Mutating a minibinder against a DUF2141 protein

The target is a DUF2141 domain-containing protein from Gammaproteobacteria, shown here as what may be a single domain: MLVKAKEVTIEVLNIDVVRQGNIIVMIFAKEGFPKQHQQALMSQTQLVTDKTQLFTFNIKEKEFAIKVLHDENQDGKVTKNWTGIYPKEGLGFSNKQKVGFTGPPVYKKSKMSLHQAPSNISISIIYP

Its binding site is mostly loops, which present the aromatic residues W82, Y86 and F101 along with K98 and T102. Two more lysines, K108 and K109, sit in a helical segment.

The binder has 80 residues and meets this site with two helices. Its starting sequence is: NDEGKTKEELDLEEYNEFKAEIYMLKYALRLAQRMLKKMLKQKNGDKAAIAETIRFIAYIKRMLKYTKQEFAAFLLAIQQ

All structures and binding effects described here are computed, not measured in a laboratory. Mutations are always in the binder, and each mutant is built on and compared with the current lead, the best design so far.

The L25->W + M63->E + Y66->W mutant shows poorer predicted binding. Originally, L25 on helix 1 rests against target F101, while M63 and Y66 on helix 2 lie against target K98. The mutant cannot be placed reliably on the target. The tryptophans may crowd the interface, but no single mutation can be blamed.

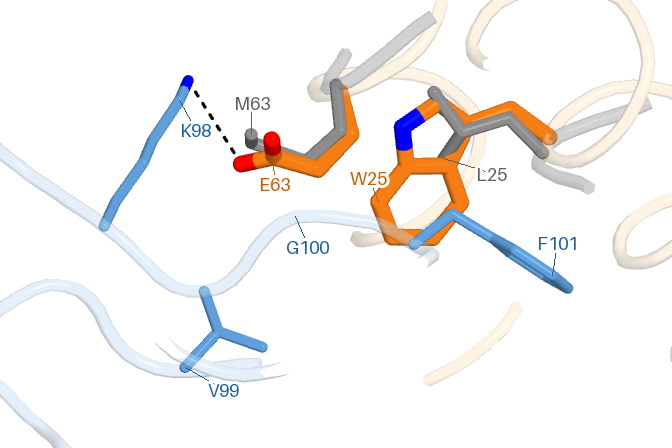
L25->W and M63->E near target K98 through F101, with old side chains gray, new ones orange and target residues blue. In every panel, a dashed line is a polar contact in that particular model; the discussion ignores those that don't recur across predictions.

What Y66->E does to predicted binding is improve it. The tyrosine only leans on target K98, whereas glutamate forms a salt bridge with it. An opposite charge probably suits this lysine better than an aromatic ring does, and the mutant becomes the current lead.

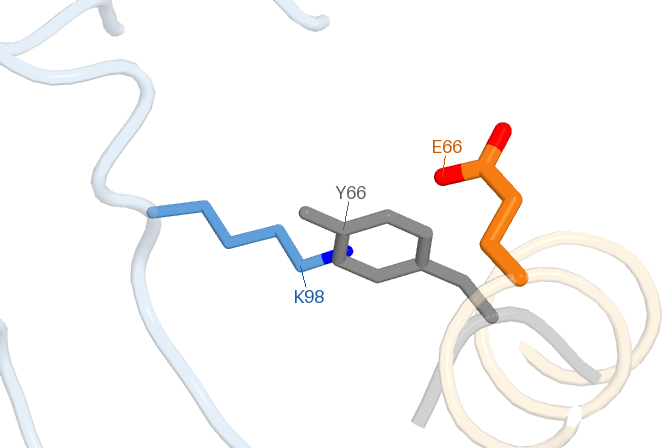
Y66->E beside target K98.

As far as modelled binding goes, Y59->F is about neutral. On helix 2, Y59 hydrogen-bonds to target Y86 and packs against target Y86, F101, I126, Y127 and P128. Phenylalanine loses the bond but keeps the packing, which suggests that the ring matters more than its hydroxyl. The current lead stays.

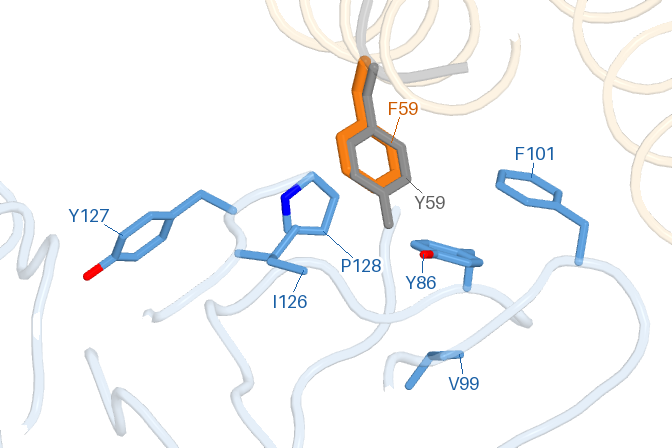
Y59->F among target Y86, F101 and I126 through P128.

F56->L is classed as strongly affinity-reducing in the predictions. F56, on helix 2, nestles among target W82, Y86 and F101, and with leucine there is no dependable bound arrangement. Leucine is hydrophobic too, but it probably cannot replace a broad, flat ring in this aromatic cluster.

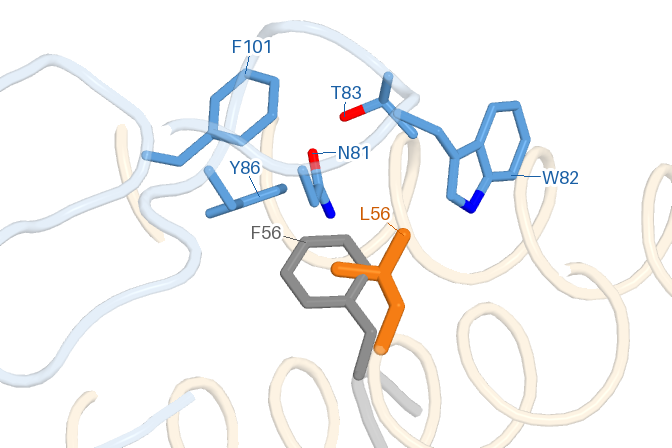
F56->L near target W82, Y86 and F101.

The E21->L mutant shows far poorer computed binding. From helix 1, E21 lies against target G100 and F101, hydrogen-bonding to the backbone of F101 and T102 and to the T102 side chain. Leucine's side chain cannot make these bonds, a likely reason why the mutant's placement becomes uncertain.

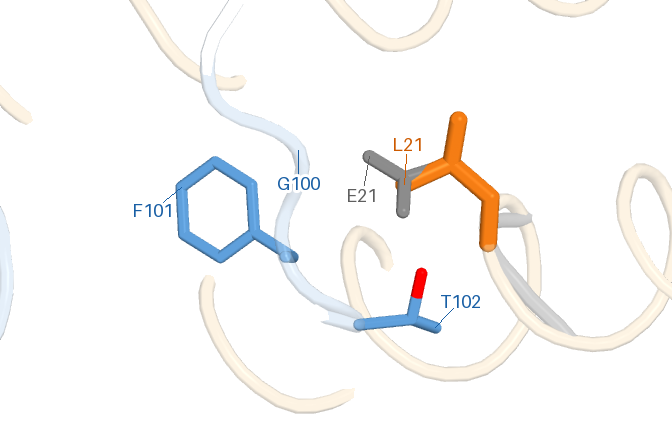
E21->L, overlaid on the earlier design's pose, beside target G100, F101 and T102.

What E17->L does to predicted binding is essentially nothing, so it is not kept. E17 on helix 1 forms a salt bridge with target K109, while leucine finds no lasting contact. Binder E14 pairs with the lysine instead, which may cover the loss.

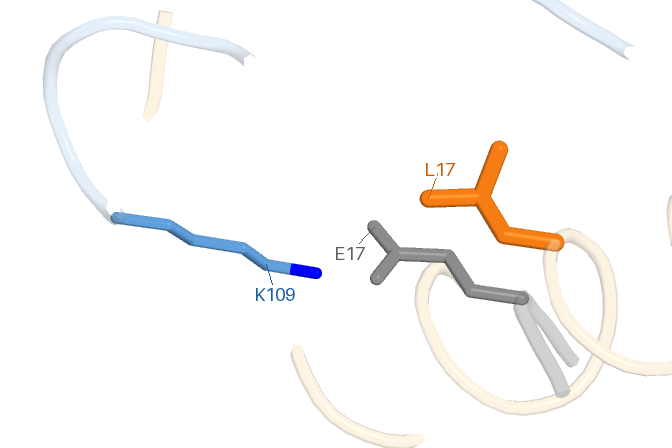
E17->L near target K109.

For modelled binding, L25->T is highly beneficial, giving a new current lead. Threonine touches target F101, as leucine did. Meanwhile, binder E21 gains packing against target T102, and binder M63 against target F101. The smaller side chain may let this target loop settle more snugly against the helices.

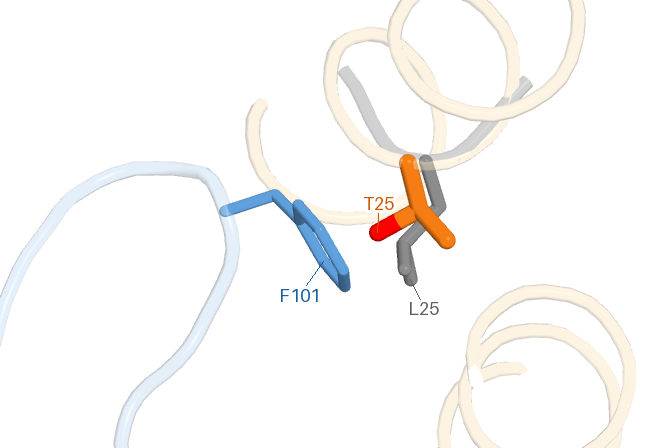
L25->T beside target F101.

The predictions class E17->Q + E21->I + I60->L as strongly affinity-reducing. The mutations remove the charge that pairs with target K109, take away the group that hydrogen-bonds to target F101 and T102, and reshape a helix 2 contact with F101. No convincing complex emerges. Given E21->L, losing E21 is a plausible cause, though it is not isolated here.

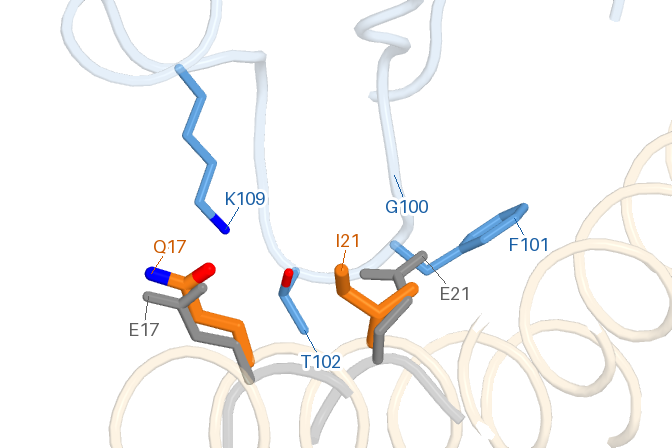
E21->I and E17->Q, overlaid on the earlier design's pose, near target G100, F101, T102 and K109.

The A32->V + A49->R + Y59->F mutant shows better predicted binding and becomes the current lead. On helix 2, A49 has no steady partner, but arginine reaches target W82. On helix 1, position 32 goes from grazing target W82 to grazing T83 and I85. F59 gives up the hydrogen bond to target Y86 and the contact with F101, while picking up I126.

Nearby, binder M35 gains target T83, binder M39 gains target W82, and binder F56 trades target W82 for N81. Since Y59->F alone is about neutral in an earlier lead, repacking around W82 may explain the gain, but the credit belongs to the combination.

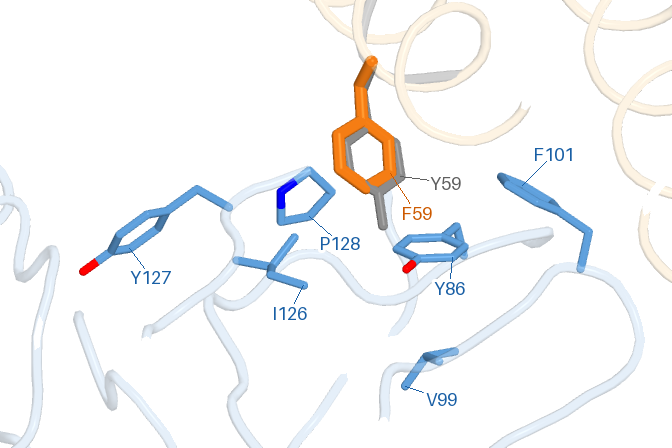
Y59->F beside target Y86, F101, I126, Y127 and P128.

What M24->Y + R49->K + T53->A does to computed binding is reduce it. On helix 1, tyrosine keeps methionine's contacts with target F101 and T102. On helix 2, K49 loses arginine's hold on target W82, and A53 still touches that tryptophan but lacks threonine's hydrogen bond to it. A looser grip on W82 could be responsible, even though binder V32 now reaches it, but the three effects cannot be separated.

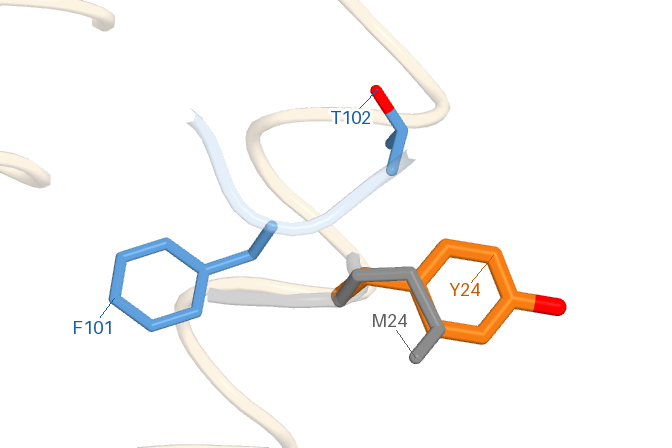
M24->Y beside target F101 and T102.

As far as predicted binding goes, E21->P is severely detrimental. Proline still touches target T102, but glutamate's hydrogen bonds to that loop vanish, and binder D2 loses its salt bridge with target K108. Proline may also distort the helix, though the missing bonds are an explanation that fits leucine and isoleucine as well.

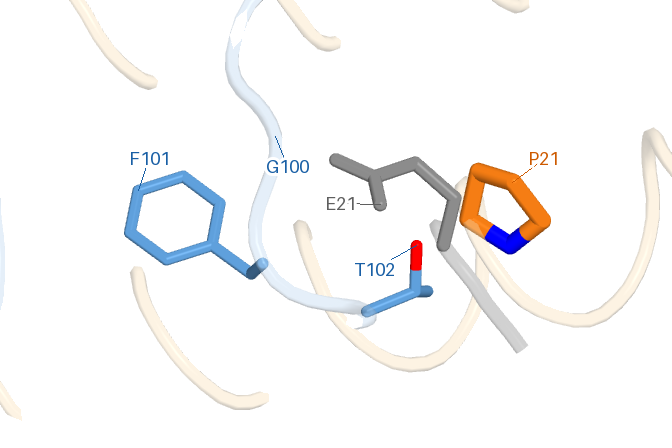
E21->P near target G100, F101 and T102.

D2->N is classed as roughly affinity-neutral in the predictions and is not carried forward. D2, in a loop at the binder's beginning, packs and forms a salt bridge with target K108, which asparagine merely brushes. This peripheral charge pair seems to contribute little.

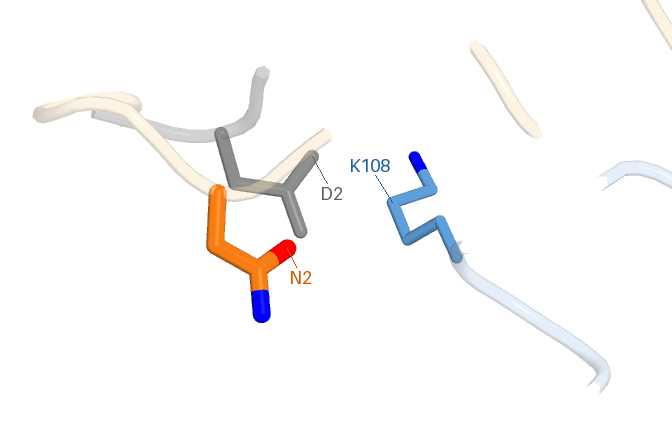
D2->N beside target K108.

The F59->I mutant shows much poorer modelled binding. Phenylalanine spans target Y86, I126, Y127 and P128, while isoleucine reaches only P128. Despite some new packing elsewhere, binder F56 also loses target N81 and I85, and binder E70 loses its salt bridge with target K98. A short, branched side chain apparently cannot fill the space that either aromatic ring covers.

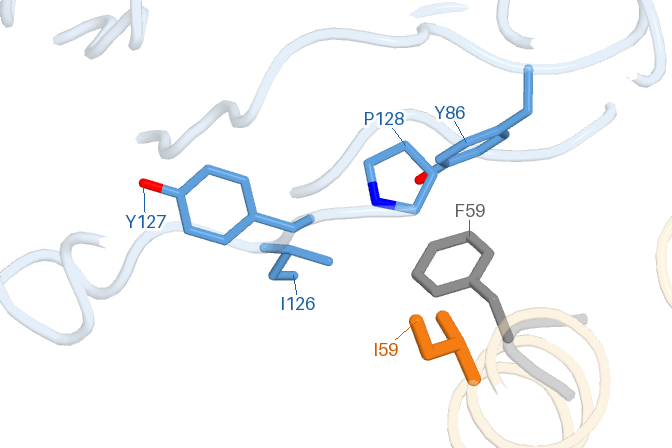
F59->I among target Y86, I126, Y127 and P128.

The expected effect of A28->W + F59->L + M63->W on binding is to reduce it sharply. On helix 1, position 28 extends its reach from target F101 to T83 and I85, while position 63 extends from target K98 to V99, G100 and F101. L59 gains target F101 but loses I126 and Y127, and binder M35 and F56 lose contacts too. The added bulk may disturb the fit, the missing ring at 59 may hurt, or both.

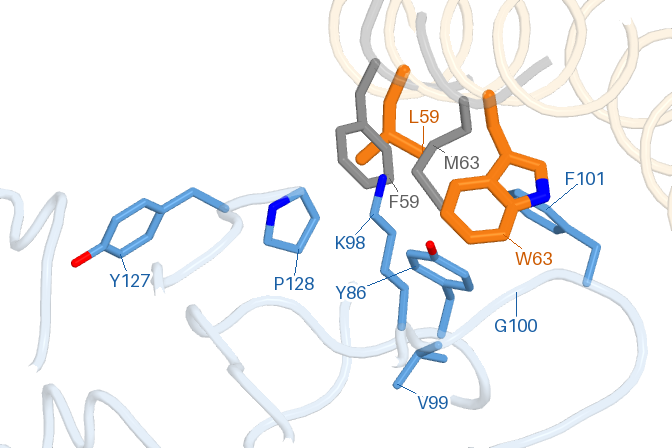
F59->L and M63->W near target Y86, K98 through F101, Y127 and P128.

For computed binding, I60->Y is very detrimental. I60 sits against target F101, and with tyrosine there the binder has no well-defined position on the target. The larger, more polar side chain probably intrudes on the space that F101 occupies.

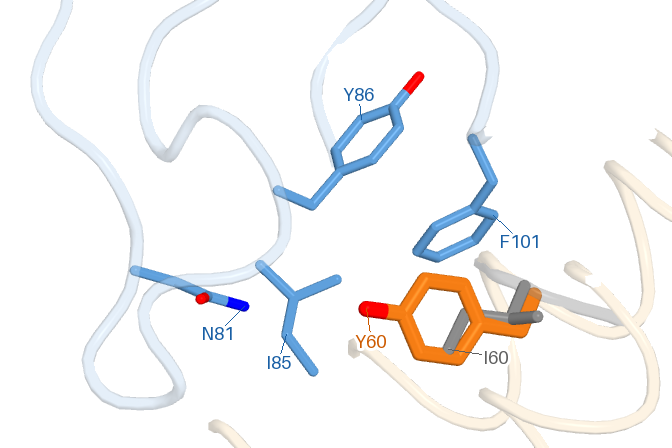
I60->Y near target N81, I85, Y86 and F101.

The predictions class A20->L as about affinity-neutral, leaving the current lead in place. A20 on helix 1 only skims target T102, while leucine packs against it. The added contact brings no clear benefit, and the contacts alone do not say why.

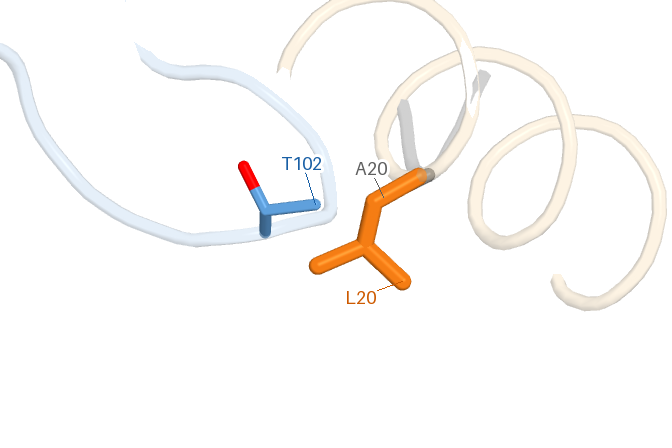
A20->L beside target T102.

The best design overall carries L25->T + A32->V + A49->R + Y59->F + Y66->E and is predicted to bind far better than the start, with a confidently modelled interface. Its sequence is: NDEGKTKEELDLEEYNEFKAEIYMTKYALRLVQRMLKKMLKQKNGDKARIAETIRFIAFIKRMLKETKQEFAAFLLAIQQ

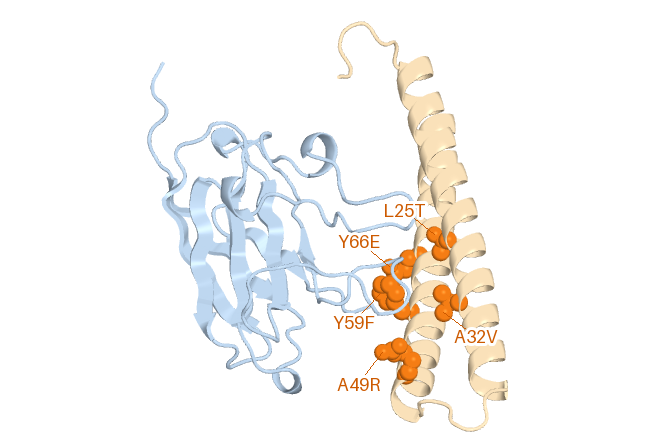
The final complex, with the target pale blue, the binder pale orange and side chains that differ from the start as orange spheres.

Against this target, the predictions favor a binder with glutamate at 21 to hydrogen-bond to target F101 and T102, phenylalanine at 56, and phenylalanine or tyrosine at 59 beside target Y86. Around target F101 they favor modest side chains, with threonine at 25 and isoleucine at 60. Glutamate at 66 suits target K98. R49 and T53 appear useful against target W82, although that evidence comes only from combined mutations.

Binder positions 2, 17 and 20 tolerate the single changes tried. What the predictions argue against is removing the hydrogen bonds at 21, replacing the rings at 56 or 59 with aliphatic side chains, and crowding target F101 with bulky new aromatics.